# Nanobody variants against a bacterial Nudix hydrolase domain-containing protein

Target sequence: MDCSFNTAEGRFNFRVGAIILHNDMLLMVRNSRDPYYYSVGGRVKMNESIEAAVIREVFEETRIVYEIDRLAFIHENFFTLHTNGQRYHELSFFFYMKPSNRTNFVGGSFTQDGIEESLEWLPLSDLVNLKVYPQFFASELLKPVAEIKHFVTFE

Starting nanobody, numbered sequentially like the target: QVQLQESGGGLVQPGGSLRLSCAASGFIPNFVFASWVRQAPGEGREWVSSIIATTGSTYYADSVKGRFTIARDNVKNTLYLLMDSLKSDDTAVYYCARLSVSNLRIHYSWGQGTQVTVSS

Backbone model:
């Protein structure tokens, strides 16, 4: 059961994301329908820690157990889906994962609507020219600072 | 510390079936998933199957997909591997494992293993 829910005032989503790097490439997810990239990750389950959630989500997407390096970002995002007017209050925790020698992935995944998803390695230098979420990855992942940063965005 | 104990291994003919069990004693905080891993003589360990603690989702290596079923009984705290259509290539020691995380570190707990032998 997801620790995410609908209310009269909008939907609350509690999510984790993984920052997985290999040779200055970032691993991102794209579904077959939408023209944008998003982080490897997903919704936190009820009674699941964010550490357990990010390891679980990465394993589900890649079949690889990545170790956590550090918590990098805490993100509050407030947005409305233009397609249906649904208001979202989204809380996300992003972790750098330690590198792995395994970069080949055998499985795909599907959204809850059954849309196929794929994993892609994107050069960090290209993120500014792509539709990526969270948007701050394009600038923040090029910085050498290791401190946790908190972002609040309205879209 | 959690102790894991496998059982249910044995000698079986090709095409036969076995059910492996892995009983767990103790509590594992931040438990992520349970797995079966096997090791044939002279070979490295091969991941067989995993089941996610929070969702119950199951994953299989291509070599066993469609033939093996992983399951968990939360009441008995027991992991199972139901093996059908066994082949000689399935001969190995089968280990159960549990993965947890704390303070950014992953931790595996392993059982002692149970021998499965498939021979004509």

All structures and binding effects here are computed predictions, not measurements.

## The CDR1 and CDR2 contacts

Problem 1. Will Tyr59Asn let the binder engage the target more strongly?

Solution. No, far less strongly, the prediction says. Binder Tyr59 rests against target Phe59, Glu60 and Arg63, a spread that the smaller asparagine probably cannot cover. The variant cannot be placed reliably on the target, so its contacts are unknown.

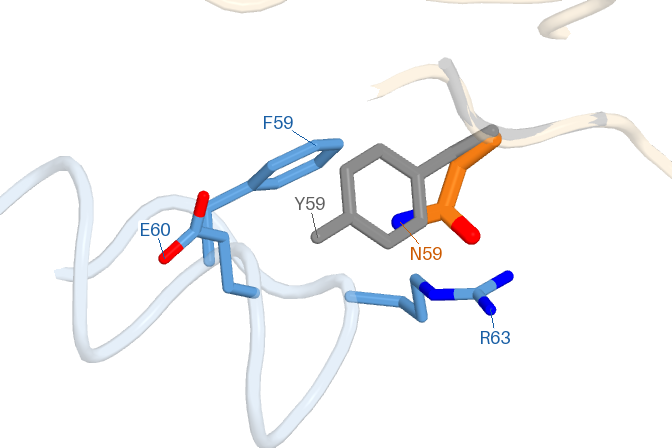
Tyr59Asn overlaid on the parent pose, with the old side chain gray, the new one orange, and target Phe59, Glu60 and Arg63 blue. Dashes in these pictures mark polar contacts in a single prediction; only those that persist from model to model count as bonds in the text.

Problem 2. Is the effect of Asn30Asp on affinity positive, negative or null?

Solution. About null, as computed. Binder Asn30 hydrogen-bonds to target Ser49, while aspartate finds no lasting partner, suggesting that this bond matters little. The starting design remains the parent sequence, on which the next step builds.

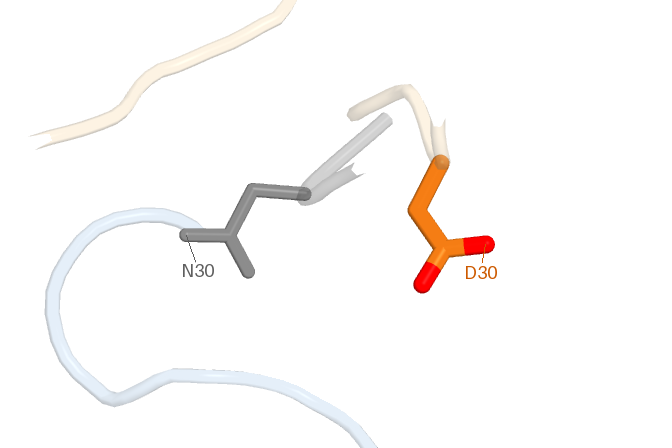
Asn30Asp, with the parent overlaid on the new pose and no target residue near enough to draw.

Problem 3. Would a variant with Asn30Leu and Ile52Arg bind less well than the parent sequence?

Solution. Yes, it is predicted to bind far less well, and no dependable pose emerges. Leucine cannot make the side-chain hydrogen bond to target Ser49. Binder Ile52 lies against target Arg56, Phe59 and Glu60, where arginine might suffer crowding or repulsion from Arg56. This step does not separate the two swaps.

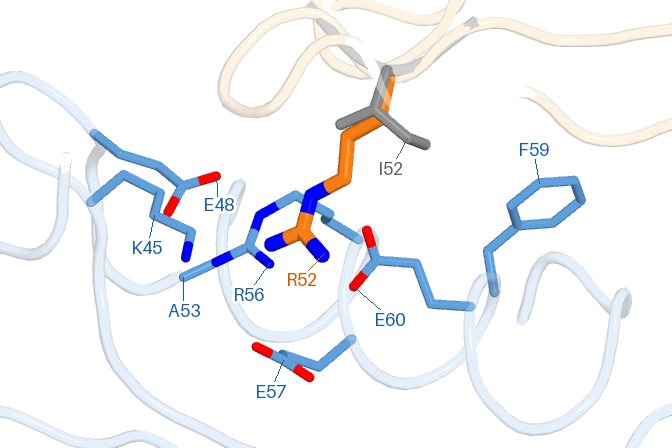
Ile52Arg overlaid on the parent pose, near target residues including Arg56, Phe59 and Glu60.

Problem 4. Does Thr54Val improve complementarity with the target?

Solution. Yes, predicted binding improves. Both side chains touch target Lys45 and Glu48. Valine replaces a hydroxyl with a methyl, which may better suit the hydrocarbon stems of those loop residues. Thr54Val joins the parent sequence.

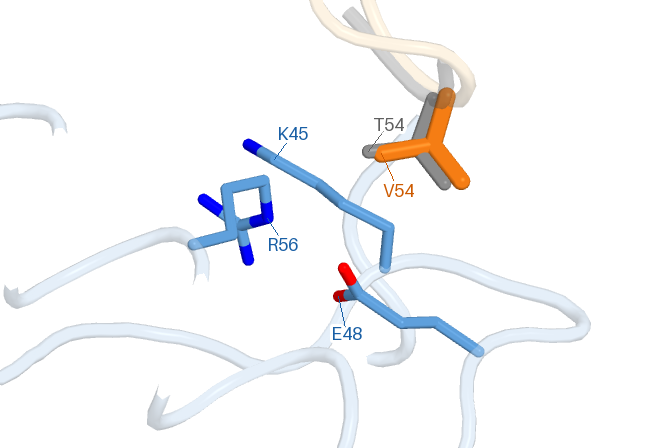
Thr54Val beside target Lys45, Glu48 and Arg56.

## CDR1 and CDR3 around the target helix

Problem 5. Assume Val32Ile and Asn103Gly are introduced. Is binding predicted to drop?

Solution. Yes, it is predicted to drop. Binder Ile32 keeps valine's contacts with target Ala52 and Arg56 and adds target Ile55. However, Gly103 only grazes target Glu51, where Asn103 makes a backbone hydrogen bond. The hydrogen bonds from binder Asn30 to target Ser49 and from binder Leu104 to Glu51 also go, as does binder Val54's contact with target Glu48. Either extra bulk or a looser loop could be responsible.

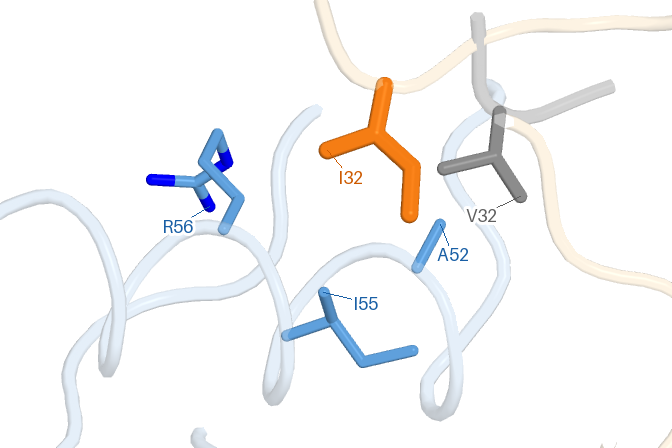
Val32Ile beside target Ala52, Ile55 and Arg56.

Problem 6. Will Val32Phe with Leu104Tyr let the binder engage more strongly?

Solution. No, about as strongly in the prediction. Binder Phe32 keeps target Ala52 and trades target Arg56 for Ile55. Binder Tyr104 keeps target Glu51 and Ile68 and reaches Arg70 and Phe95, but lacks leucine's backbone hydrogen bond to Glu51. Binder Leu99 also leaves target Val65. Gains and losses may cancel, and the pair is not kept.

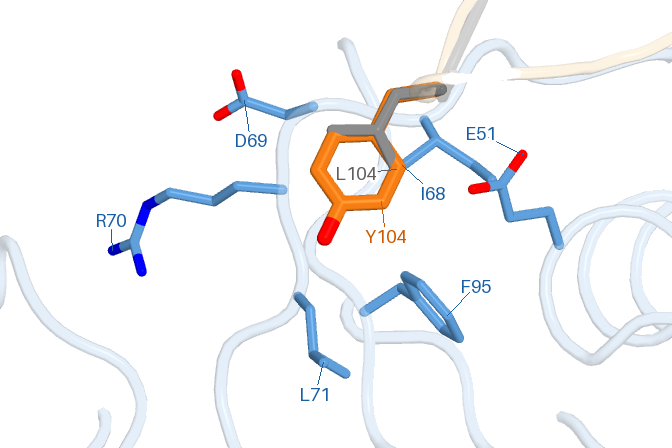
Leu104Tyr among target residues including Glu51, Ile68, Arg70 and Phe95.

Problem 7. Is the effect of Ile106Leu on affinity positive, negative or null?

Solution. Strongly negative, as modelled. Binder Ile106 sits against target Glu67, and the variant has no trustworthy pose. Since the two side chains match in size and are both nonpolar, the position of the branch probably matters.

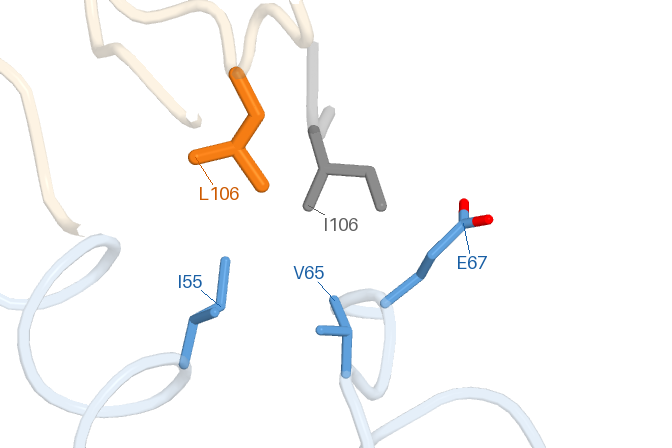
Ile106Leu overlaid on the parent pose, with target Ile55, Val65 and Glu67.

Problem 8. Would a variant with Asn103Leu and Tyr108Trp bind less well than the parent sequence?

Solution. Yes, it is expected to bind less well. Binder Leu103 preserves the backbone hydrogen bond to target Glu51, and Trp108 settles on target Val65, which tyrosine only brushes. Yet binder Ile52 and Tyr59 both leave target Phe59, and binder Asn30 loses its bond to target Ser49. The local gain may come with a shift of the whole binder.

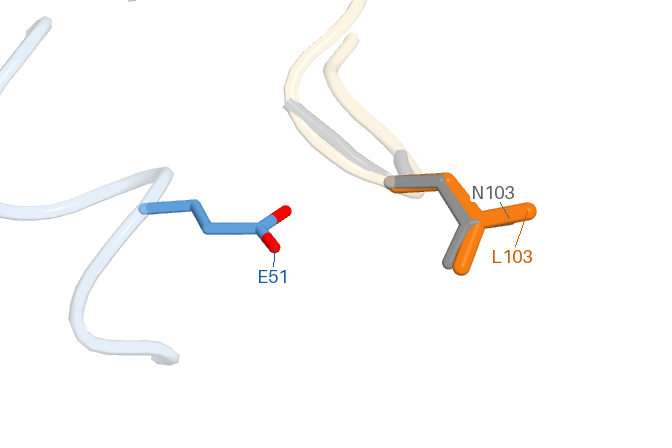
Asn103Leu beside target Glu51.

## The charged edge and the nonpolar middle

Problem 9. Does Thr55Asp improve complementarity at the interface?

Solution. Yes, computed binding improves. Binder Thr55 simply touches target Lys45, whereas aspartate also forms a salt bridge with it. That attraction seems to outweigh the nearby negative charge of target Glu60 and the lost contact between binder Tyr59 and target Phe59. Thr55Asp joins Thr54Val in the parent sequence.

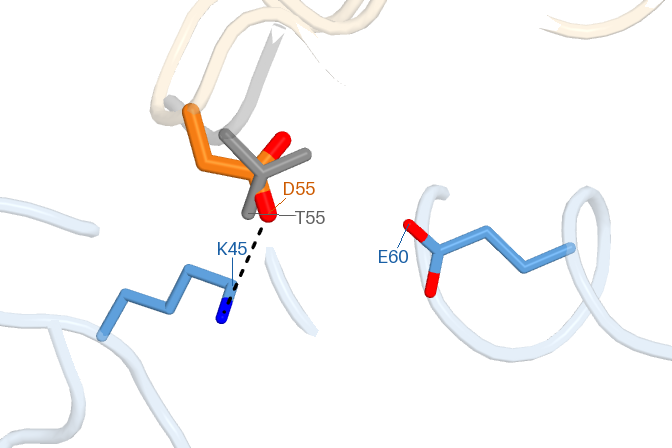
Thr55Asp with target Lys45 and Glu60.

Problem 10. Assume Ile106Glu is introduced. Is binding predicted to drop?

Solution. Yes, a steep drop is predicted. Glutamate retains isoleucine's contacts with target Ile55 and Glu67 and hydrogen-bonds to the backbone of target Ile68. It also puts a negative charge beside Glu67, which likely costs more than the bond returns. Elsewhere, binder Leu104 gains target Phe95 and binder Leu99 loses target Val65.

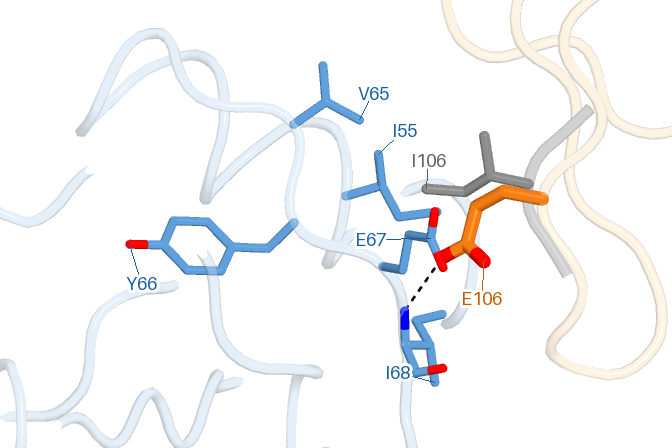
Ile106Glu among target residues including Ile55, Glu67 and Ile68.

Problem 11. Will Phe33Leu let the binder engage the target more strongly?

Solution. No, predicted strength is about the same. Binder Phe33 touches target Phe59 and Val65, while leucine reaches only Phe59. Binder Tyr59 regains contact with Phe59, perhaps compensating. The parent sequence keeps Phe33.

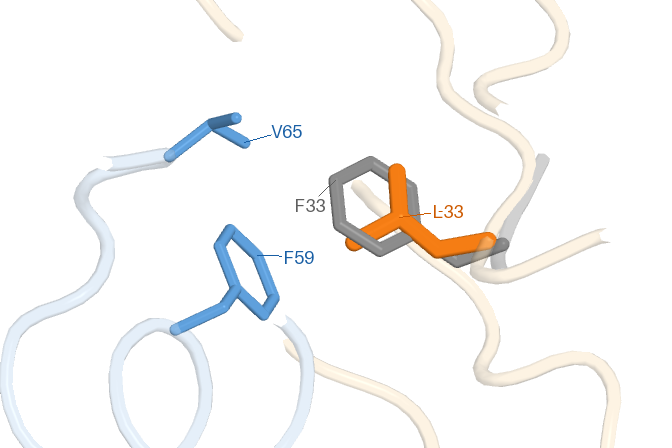
Phe33Leu with target Phe59 and Val65.

Problem 12. With Asp55 now in the binder, is the effect of Ile106Leu positive, negative or null?

Solution. Predicted affinity again falls sharply. This time leucine can be placed, and it touches target Ile55 and Glu67 just as isoleucine does. The contacts do not explain the loss.

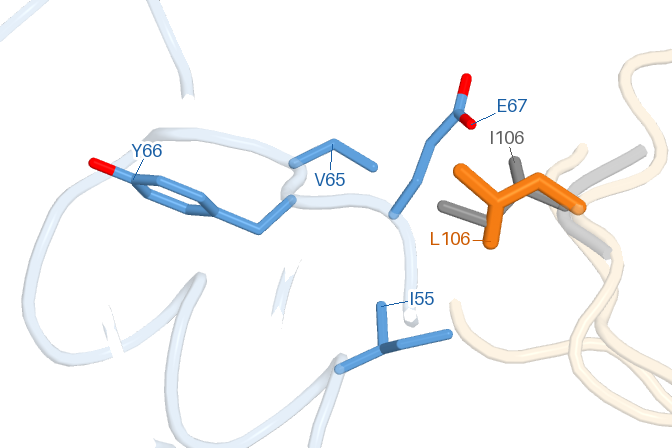
Ile106Leu with target Ile55, Val65, Tyr66 and Glu67.

Problem 13. Would the Ile52Lys variant bind less well than the parent sequence?

Solution. Yes, far less well by prediction, with no reliable bound arrangement. Binder Ile52 leans on target Arg56, so lysine would plausibly bring two positive charges together. This lone swap suggests that Ile52Arg could account for the loss in step 3.

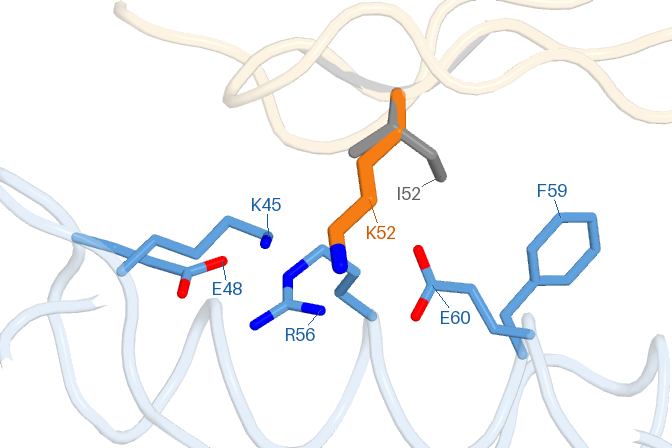
Ile52Lys overlaid on the parent pose, near target residues including Lys45, Arg56 and Phe59.

Problem 14. Does Asp55Gln improve complementarity with the target?

Solution. No, modelled binding worsens. Glutamine hydrogen-bonds to target Lys45 and Glu60 and removes the repulsion with Glu60, while binder Tyr59 regains target Phe59. Even together, these apparently fail to replace aspartate's salt bridge to Lys45.

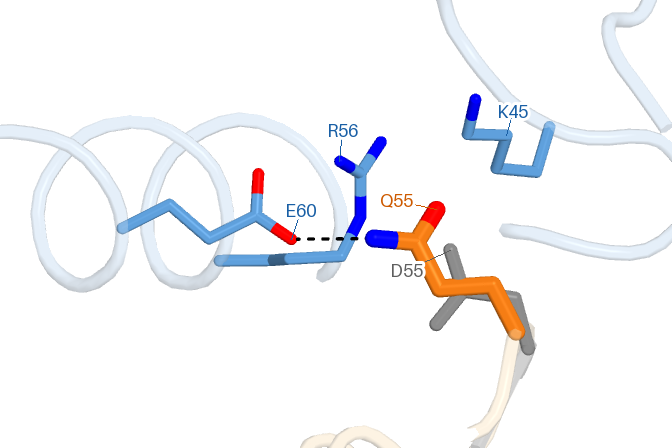
Asp55Gln with target Lys45, Arg56 and Glu60.

## The flanks of the interface

Problem 15. Assume Phe31Glu and Leu104Tyr are introduced. Is binding predicted to drop?

Solution. No, it is predicted to rise. Binder position 31 makes no consistent contact before or after. Tyr104 keeps leucine's contacts with target Glu51 and Ile68 and adds Arg70 and Phe95, and unlike in step 6, the backbone hydrogen bond to Glu51 survives. The ring's wider reach is a plausible cause, but neither swap is tested alone. Both enter the parent sequence.

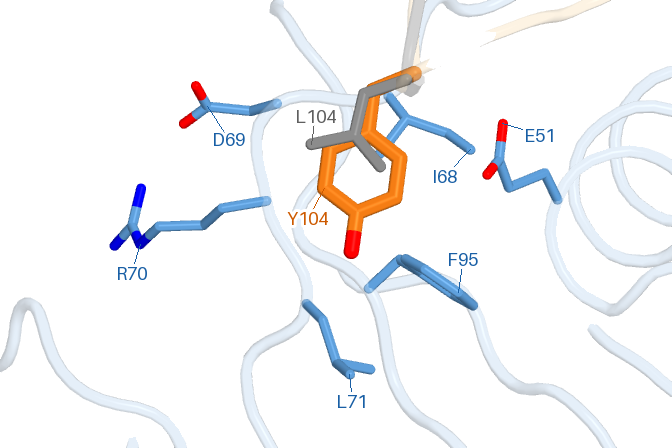
Leu104Tyr with target Glu51, Ile68, Asp69, Arg70, Leu71 and Phe95.

Problem 16. Will Tyr59Arg let the binder engage the target more strongly?

Solution. No, weaker binding is predicted. Binder Tyr59 hydrogen-bonds to target Glu60 and lies against both Glu60 and Arg63. Arginine forms a salt bridge with Glu60 but gives up that packing and brings its charge near Arg63, apparently a poor trade.

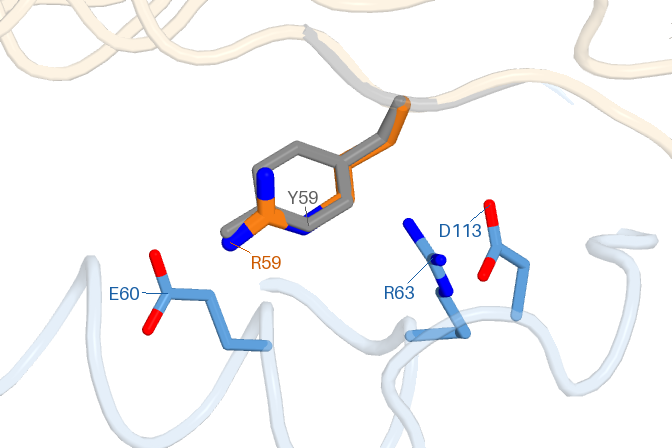
Tyr59Arg, with the parent overlaid on the new pose, near target Glu60, Arg63 and Asp113.

Problem 17. Is the joint effect of Asp55Ile and Tyr104Arg on affinity positive, negative or null?

Solution. Strongly negative, as computed. Binder Ile55 touches target Lys45 without a salt bridge. Binder Arg104 keeps target Ile68 and the backbone bond to Glu51, and adds a hydrogen bond to the backbone of target Asp69, but loses the ring's packing against Glu51, Arg70 and Phe95. Binder Trp47 also leaves target Phe59, and binder Tyr59 and Asn103 lose their hydrogen bonds to target Glu60 and Glu51, respectively. Either swap, or both, could drive the decline.

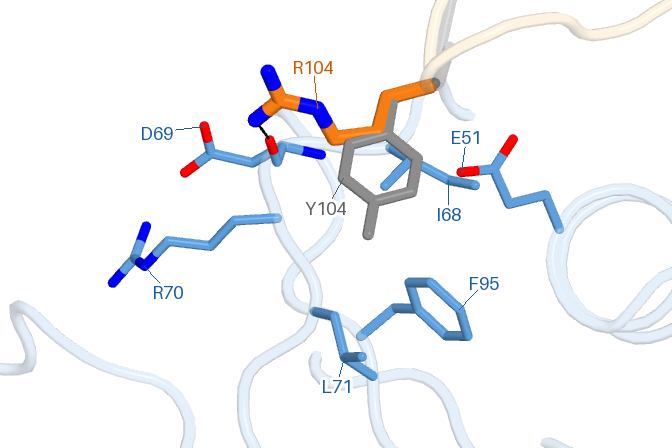
Tyr104Arg among target residues including Glu51, Ile68, Asp69, Arg70 and Phe95.

## The whole interface

The best design comes from step 15. It carries Phe31Glu, Thr54Val, Thr55Asp and Leu104Tyr, and is predicted to bind far better than the start.

Final sequence: QVQLQESGGGLVQPGGSLRLSCAASGFIPNEVFASWVRQAPGEGREWVSSIIAVDGSTYYADSVKGRFTIARDNVKNTLYLLMDSLKSDDTAVYYCARLSVSNYRIHYSWGQGTQVTVSS

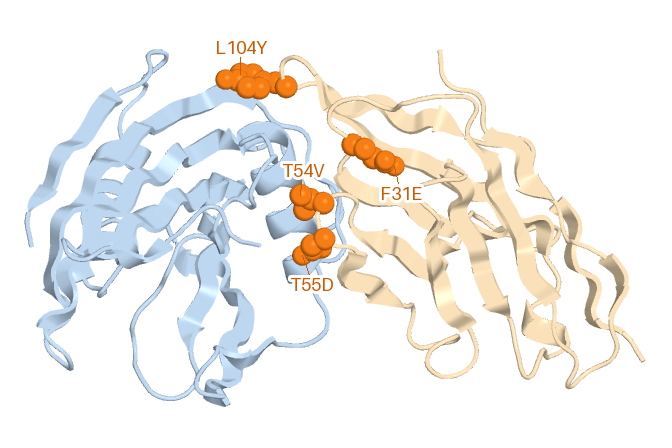
The final complex, with the target pale blue, the binder pale orange and the side chains that differ from the start as orange spheres.

The predictions favor a nonpolar center with carefully matched charges around it. Binder Val32 and Val101 cover the target helix around Ala52 and Ile55, while binder Phe33, Trp47, Ser50 and Leu99 cover the patch formed by target Phe59 and Val65. Leucine is tolerated at binder position 33.

In CDR2, they favor isoleucine at 52, valine at 54, aspartate at 55 to pair with target Lys45, and tyrosine at 59 to span target Glu60 and Arg63. In CDR3, they favor isoleucine at 106 and backbone hydrogen bonds from 103 and 104 to target Glu51. Tyrosine at 104 is favored when accompanied by binder Glu31.

They argue against a positive charge at binder position 52, asparagine or arginine at 59, removing the charge at 55, and glutamate or even leucine at 106. An added contact is no guarantee of better predicted binding, especially when it brings like charges together or displaces contacts elsewhere.